# Designing a nanobody against Xenopus thioredoxin

The target is Xenopus thioredoxin: MNQVNDCDELDCVLKKSGRKLVVVALSSKRCGYCKLTTPYLESLIQHMPDVVFIKADVSESQELLEKFKCTGLPAFHFFHNNNRVYFFQGANTEFLGKKIQELRRLCN

The starting nanobody, numbered sequentially like the target rather than by an antibody scheme: QVQLQESGGGLVQPGGSLRLSCAASGSTFSLDYMGWYRQDPGKGRELVALIIENGTTMYAGSVKGRFTISRDNAKNTVYLEMSSLKPEDTAVYYCNAEDWSPGRIPKEFWGQGTQVTVSS

Structure prediction before any mutation:
Amino acid sequence: MNQVNDCDELDCVLKKSGRKLVVVALSSKRCGYCKLTTPYLESLIQHMPDVVFIKADVSESQELLEKFKCTGLPAFHFFHNNNRVYFFQGANTEFLGKKIQELRRLCN
Amino acid sequence: QVQLQESGGGLVQPGGSLRLSCAASGSTFSLDYMGWYRQDPGKGRELVALIIENGTTMYAGSVKGRFTISRDNAKNTVYLEMSSLKPEDTAVYYCNAEDWSPGRIPKEFWGQGTQVTVSS
Repeated sequence: MNQVNDCDELDCVLKKSGRKLVVVALSSKRCGYCKLTTPYLESLIQHMPDVVFIKADVSESQELLEKFKCTGLPAFHFFHNNNRVYFFQGANTEFLGKKIQELRRLCN
Repeated sequence: QVQLQESGGGLVQPGGSLRLSCAASGSTFSLDYMGWYRQDPGKGRELVALIIENGTTMYAGSVKGRFTISRDNAKNTVYLEMSSLKPEDTAVYYCNAEDWSPGRIPKEFWGQGTQVTVSS
């Protein structure tokens, strides 16, 4: 899974993603629940070439924290055509998987 | 508790139009997400259109250009304007809404559904 460390890297990936759904997983080195959700997202990558998965580590980047107004982890921001189309916070892989499937179908 | 009430379904000929409405009661605040799903017999529900509080919308490819979702936050009501209806649009249409709270998954609300039938 590609990682971005600042807003410029994030913006570059968003611009290059075309019409694909982009799932931005906010994480940190201290996020215990991210140890569950990150491997889950990585397991989806080879089966979902139409979705772009990004890890954004907010532990060392104040600008990413501020951009996403992050209040807790893990958090998931969903983009389509450079617009955020969905957001939620929490470590629920069943809900996360359901929402990825629903939203990716709207991007095609 | 929030309750969702759909209306506006019915029988229409191909090429016709319908306007679905979904009113949320029991809430004094705007819901963060409202959407329309549809379900054919024997299949799962599929997301057709969504609108979030800031007005951003998305549509399923099969309805893009024919359906328009909109919301009236003062009335907590979402609308689906359907035009150029096709027999394949025949389904039960469900209103869905979500309240997004920090630190937990969204709290979901569902209507009971309204039938749309497109047949000559």

All structures and changes in binding here are computed predictions, not measurements.

## The flank of CDR2

Problem: In trial 1, what happens when the binder's tyrosine 59, in CDR2, changes to glycine?

Solution: Predicted binding is essentially unchanged. Tyr59 only grazes the target's Leu106, so its ring probably contributes little. The glycine variant has no reliable pose to inspect, and the starting design stays.

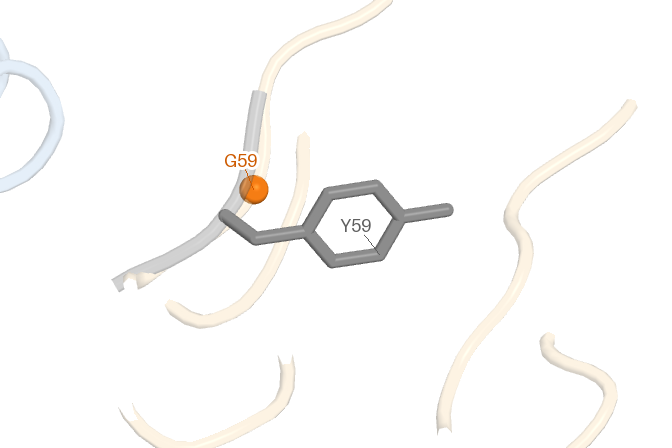
Tyrosine 59 to glycine, with the old side chain gray and the new residue orange; target residues are blue in close-ups, but none is near enough to draw here. Only one of the repeated predictions is pictured each time, with dashes for its possible hydrogen bonds; the text goes by what most predictions agree on, which may be fewer bonds.

Problem: Trial 2 changes the binder's tyrosine 59 to asparagine. Does a small polar group make a difference?

Solution: Again predicted binding is about the same. Asn59 skims the target's Leu106 as tyrosine does. Elsewhere, binder Tyr37 gains a hydrogen bond to target Lys99, and binder Met58 packs against target Cys107, without a clear benefit. Position 59 appears tolerant, and tyrosine stays.

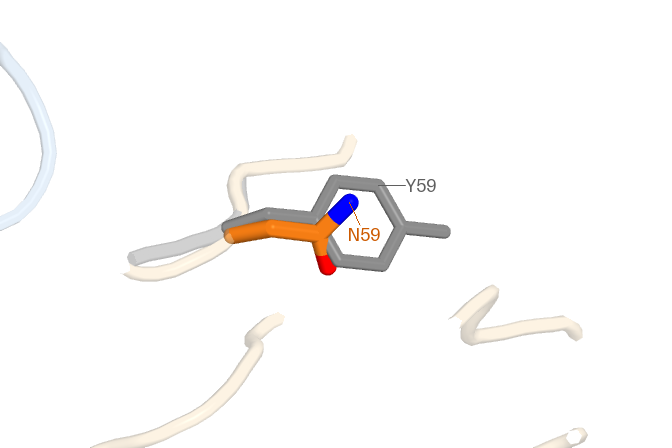
Tyrosine 59 to asparagine, with no target residue close enough to show.

## Against the target's strands and helix

Problem: How does the design fare in trial 3, with the binder's proline 106, in CDR3, changed to alanine?

Solution: It is less likely to bind, by the model. Pro106 rests against the target's Phe88, on a strand, and Phe95, on a helix. Proline stacks well on aromatic rings and stiffens a loop, and alanine may lose both advantages, though the variant cannot be placed with confidence. Proline stays.

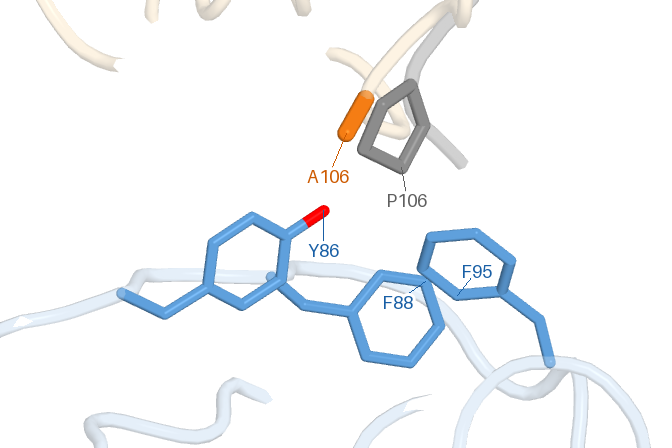
Proline 106 to alanine, beside target Tyr86, Phe88 and Phe95.

Problem: Trial 4 takes the binder's methionine 58, in CDR2, to phenylalanine. What does an aromatic ring do here?

Solution: Predicted binding is reduced. Met58 fits against the target's His80, Val85 and Leu106, where strands meet helix. A flexible chain can follow such an uneven surface, while a broad, rigid ring may not. With no dependable pose for the variant, that remains an inference. Methionine is kept.

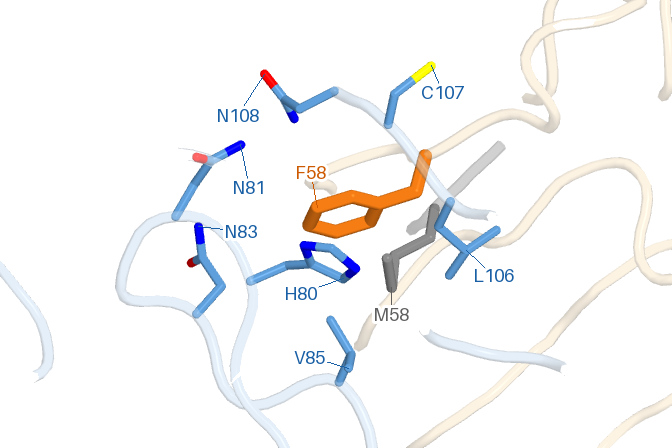
Methionine 58 to phenylalanine, among target residues including His80, Val85, Leu106 and Cys107.

Problem: What follows in trial 5 from changing the binder's tyrosine 33, in CDR1, to valine?

Solution: The model makes this variant less likely to bind. Tyr33 packs against the target's Tyr86. Valine is hydrophobic but short, and probably cannot replace that broad aromatic contact, although its pose is uncertain. The mutation is dropped.

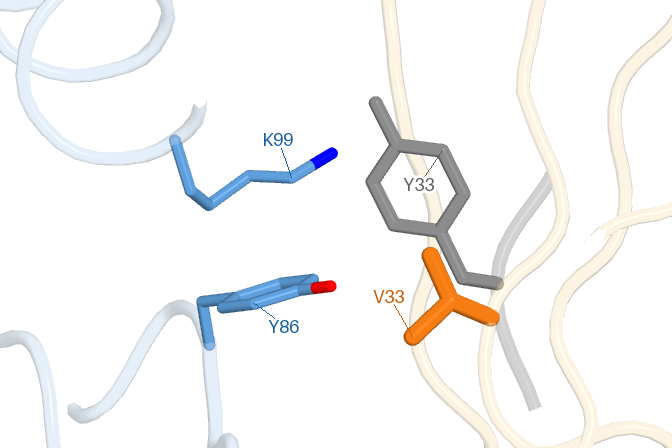
Tyrosine 33 to valine, near target Tyr86 and Lys99.

Problem: In trial 6, the binder's leucine 50, in CDR2, becomes lysine. How does a positive charge fare?

Solution: It reduces predicted binding. Leu50 makes a hydrophobic contact with the target's Leu106. No trustworthy pose emerges for lysine, but burying a charge against a nonpolar surface usually costs hydration with little in return. Leucine remains.

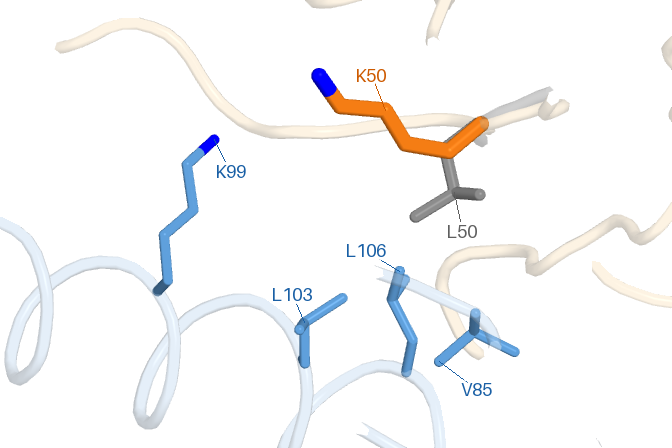
Leucine 50 to lysine, with target Val85, Lys99, Leu103 and Leu106.

Problem: Trial 7 changes the binder's glutamate 108, in CDR3, to aspartate. What is the effect of a shorter acid?

Solution: Predicted binding is reduced. Glu108 forms a salt bridge with the target's Lys98. Aspartate keeps the charge but is one carbon shorter, which could alter its reach or the loop's shape. The variant's pose is too uncertain to tell, and glutamate stays.

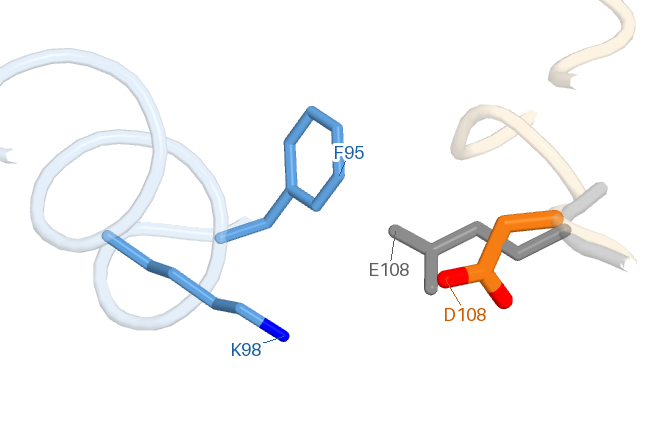
Glutamate 108 to aspartate, near target Phe95 and Lys98.

Problem: What does trial 8 show when the binder's tyrosine 33 becomes aspartate?

Solution: This design is less likely to bind, by the model. Like valine, aspartate removes the ring that meets the target's Tyr86, and it yields no reliable pose. Any attraction to the nearby target Lys99 seems insufficient to compensate. The starting sequence is still the best design so far.

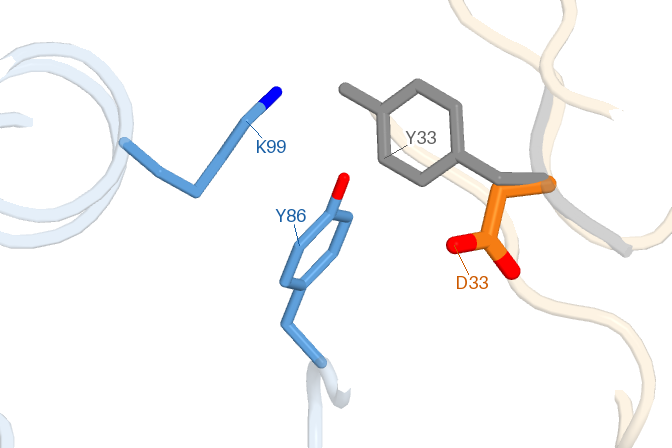
Tyrosine 33 to aspartate, laid onto the earlier design's pose beside target Tyr86 and Lys99.

## The rim of the interface and the Tyr86 patch

Problem: In trial 9, how does changing the binder's arginine 104, in CDR3, to phenylalanine affect the design?

Solution: Predicted binding is improved. Both residues only brush the target's Gln89, so direct contact does not explain the gain. Elsewhere, binder Met58 adds packing against target Cys107, while binder Glu108 loses its salt bridge to target Lys98. With Phe104, this becomes the best design so far.

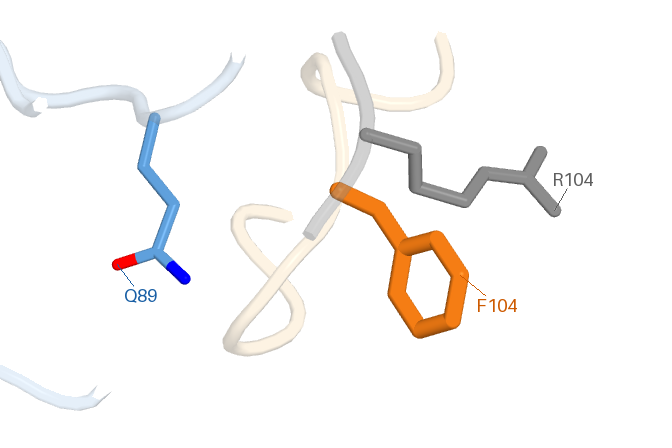
Arginine 104 to phenylalanine, next to target Gln89.

Problem: Trial 10 changes the binder's threonine 56, in CDR2, to isoleucine. What comes of a more hydrophobic side chain?

Solution: The design is more likely to bind, by the model. Thr56 hardly reaches the target's Val85, whereas Ile56 packs against the target's Asn83. Isoleucine keeps threonine's branch near the backbone and adds nonpolar surface, which plausibly fills this edge better. The salt bridge from binder Glu108 to target Lys98 also returns. Ile56 is carried forward.

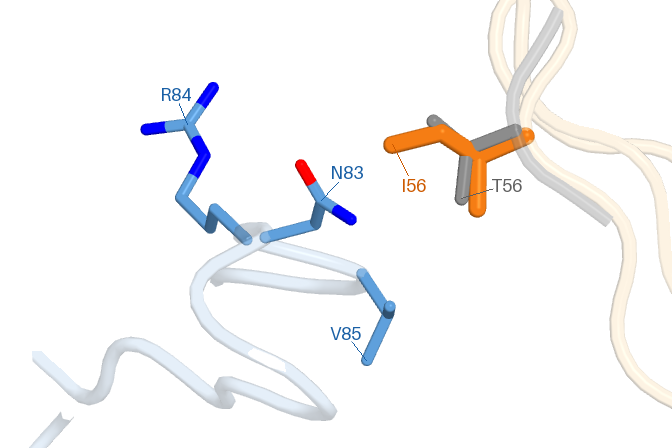
Threonine 56 to isoleucine, beside target Asn83, Arg84 and Val85.

Problem: What happens in trial 11, where the binder's tyrosine 33 changes to alanine?

Solution: Predicted binding is reduced from that of the best design so far. Tyrosine lies against the target's Tyr86, but Ala33 makes no consistent contact with the target. Valine, aspartate and alanine differ in polarity yet all fall short, suggesting that the ring's size and shape matter. Tyr33 stays.

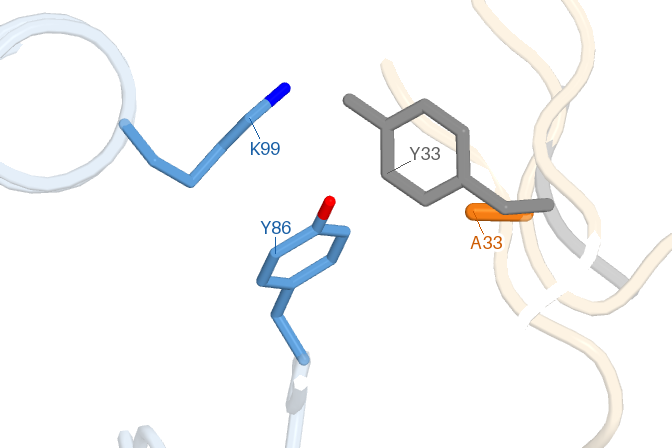
Tyrosine 33 to alanine, with target Tyr86 and Lys99.

Problem: Trial 12 turns the binder's glutamate 98, in CDR3, to isoleucine. How does the exchange of charge for hydrophobicity work out?

Solution: By the model, the variant is less likely to bind. Glu98 packs against the target's Tyr86, hydrogen bonds to it and forms a salt bridge with the target's Lys99. Ile98 retains only the packing, and binder Glu108 also loses its bridge to target Lys98. This spot seems to need a polar partner, so glutamate is kept.

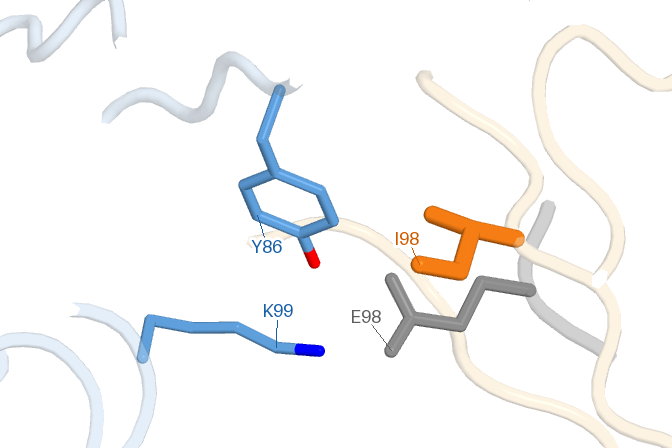
Glutamate 98 to isoleucine, beside target Tyr86 and Lys99.

## CDR2 and the tip of CDR3

Problem: Trial 13 changes the binder's isoleucine 52, in CDR2, to threonine and its isoleucine 105, in CDR3, to glycine. What do they do together?

Solution: Together they improve predicted binding. Thr52 packs against the target's Val85 as isoleucine does. Gly105 gives up packing against the target's Phe88, Gly90, Asn92 and Phe95, but keeps the backbone-to-backbone hydrogen bond with its Gln89. Binder Tyr37 gains a hydrogen bond to target Lys99, and binder Glu108 loses its bridge to target Lys98.

Glycine may let the loop settle more comfortably, but the contacts offer no clear explanation, and neither mutation can be credited alone. Both are carried forward.

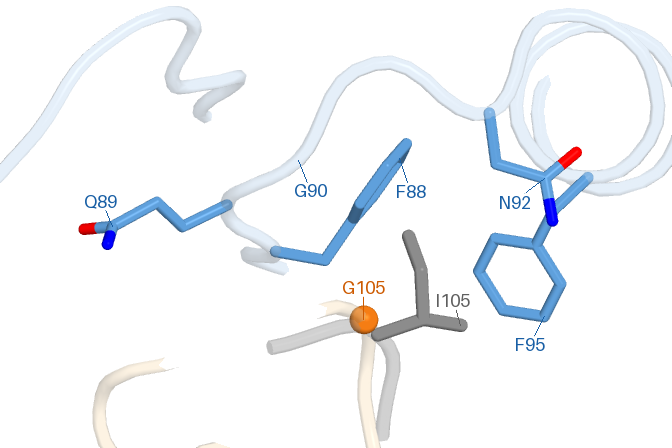
Isoleucine 105 to glycine, with target Phe88, Gln89, Gly90, Asn92 and Phe95.

Problem: In trial 14, the binder's threonine 52 changes to methionine and its methionine 58 to leucine. How does this CDR2 pair fare?

Solution: Predicted binding is greatly reduced. Beforehand, Thr52 meets the target's Val85, and Met58 meets its His80, Val85, Leu106 and Cys107. The variant has no dependable pose. A longer residue at 52 might crowd the strand, and branched leucine might lack methionine's reach, but their effects cannot be separated. Both mutations are dropped.

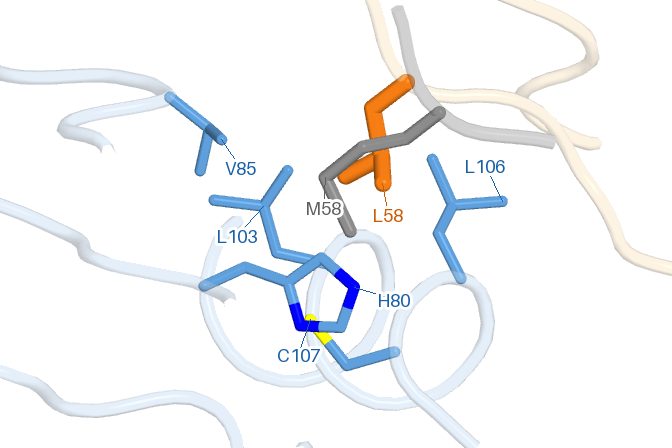
Methionine 58 to leucine, among target His80, Val85, Leu103, Leu106 and Cys107.

Problem: What results in trial 15 from changing the binder's proline 102, in CDR3, to glycine?

Solution: The design becomes more likely to bind, by the model. Pro102 only grazes the target's Thr71, and Gly102 has no lasting target contact. However, binder Phe104 now packs against target Gln89, so a freer backbone may help the neighboring residues settle. Gly102 joins the best design so far.

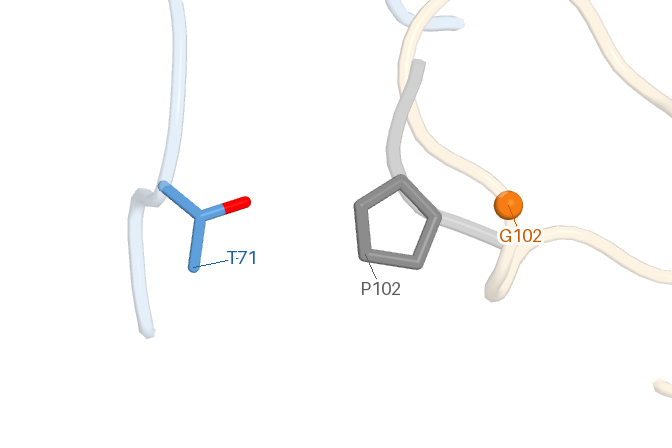
Proline 102 to glycine, near target Thr71.

Problem: Trial 16 changes the binder's isoleucine 56 to leucine. Does the position of the branch matter?

Solution: Predicted binding is reduced. Leu56 keeps the packing against the target's Asn83 and adds its Val85, while binder Glu46 gains packing and a salt bridge with target Arg105. These extra contacts do not explain the decline. Perhaps the site suits a residue that is both hydrophobic and branched near the backbone, as isoleucine is. Ile56 stays.

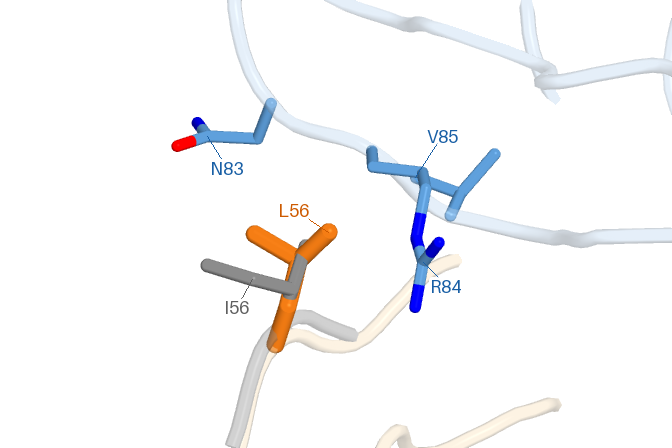
Isoleucine 56 to leucine, beside target Asn83, Arg84 and Val85.

Problem: In trial 17, what is the effect of changing the binder's glycine 103, in CDR3, to arginine?

Solution: The mutation improves predicted binding. Gly103 scarcely touches the target's Gln89, whereas Arg103 hydrogen bonds to the backbone of the target's Thr71. Arginine's long, donor-rich side chain suits an exposed loop backbone. That bond may outweigh the losses: binder Glu98 no longer bridges to target Lys99, and binder Phe104 no longer packs against target Gln89 and Gly90. Arg103 is kept.

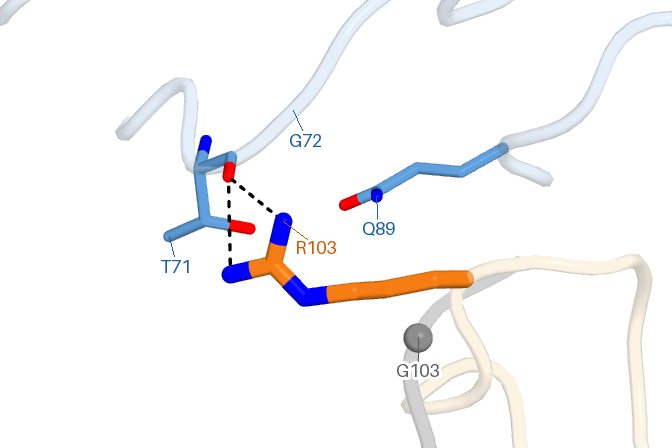
Glycine 103 to arginine, with target Thr71, Gly72 and Gln89.

## The whole interface

The best design overall comes from trial 17 and carries Thr52, Ile56, Gly102, Arg103, Phe104 and Gly105. Its predicted binding is greatly improved over the start, and its modelled interface is confident.

The final sequence: QVQLQESGGGLVQPGGSLRLSCAASGSTFSLDYMGWYRQDPGKGRELVALITENGITMYAGSVKGRFTISRDNAKNTVYLEMSSLKPEDTAVYYCNAEDWSGRFGPKEFWGQGTQVTVSS

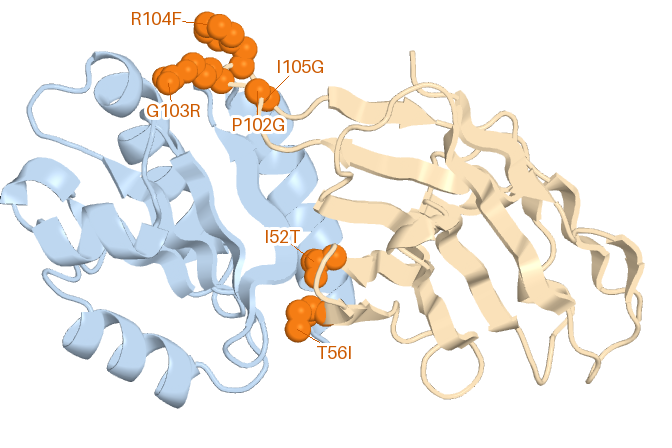
The final complex, with the target pale blue, the binder pale orange and the side chains that differ from the start as orange spheres.

The predictions favor a binder that covers the target's strands and adjoining helix. Around target Tyr86, they favor the binder's aromatic Tyr33 and hydrogen-bonding Glu98. Around target Val85 and Leu106, they favor nonpolar Leu50 and flexible Met58, with compact Thr52 alongside and Ile56 against target Asn83. Binder Trp100 also packs along the strand, and the framework's Tyr37 and Leu47 meet the helix, though no trial mutates them.

In CDR3, the predictions favor Pro106 against target Phe88 and Phe95, a backbone hydrogen bond from position 105 to target Gln89, and a flexible tip with Arg103 reaching target Thr71. Glutamate is preferred to aspartate at binder position 108, although its salt bridge is absent from the final model.

In the binder, the predictions argue against small residues at 33, lysine at 50, leucine at 56, phenylalanine at 58, isoleucine at 98, alanine at 106, and the pairing of Met52 with Leu58. They appear to reward the shape and chemistry of each side chain more than added contacts alone.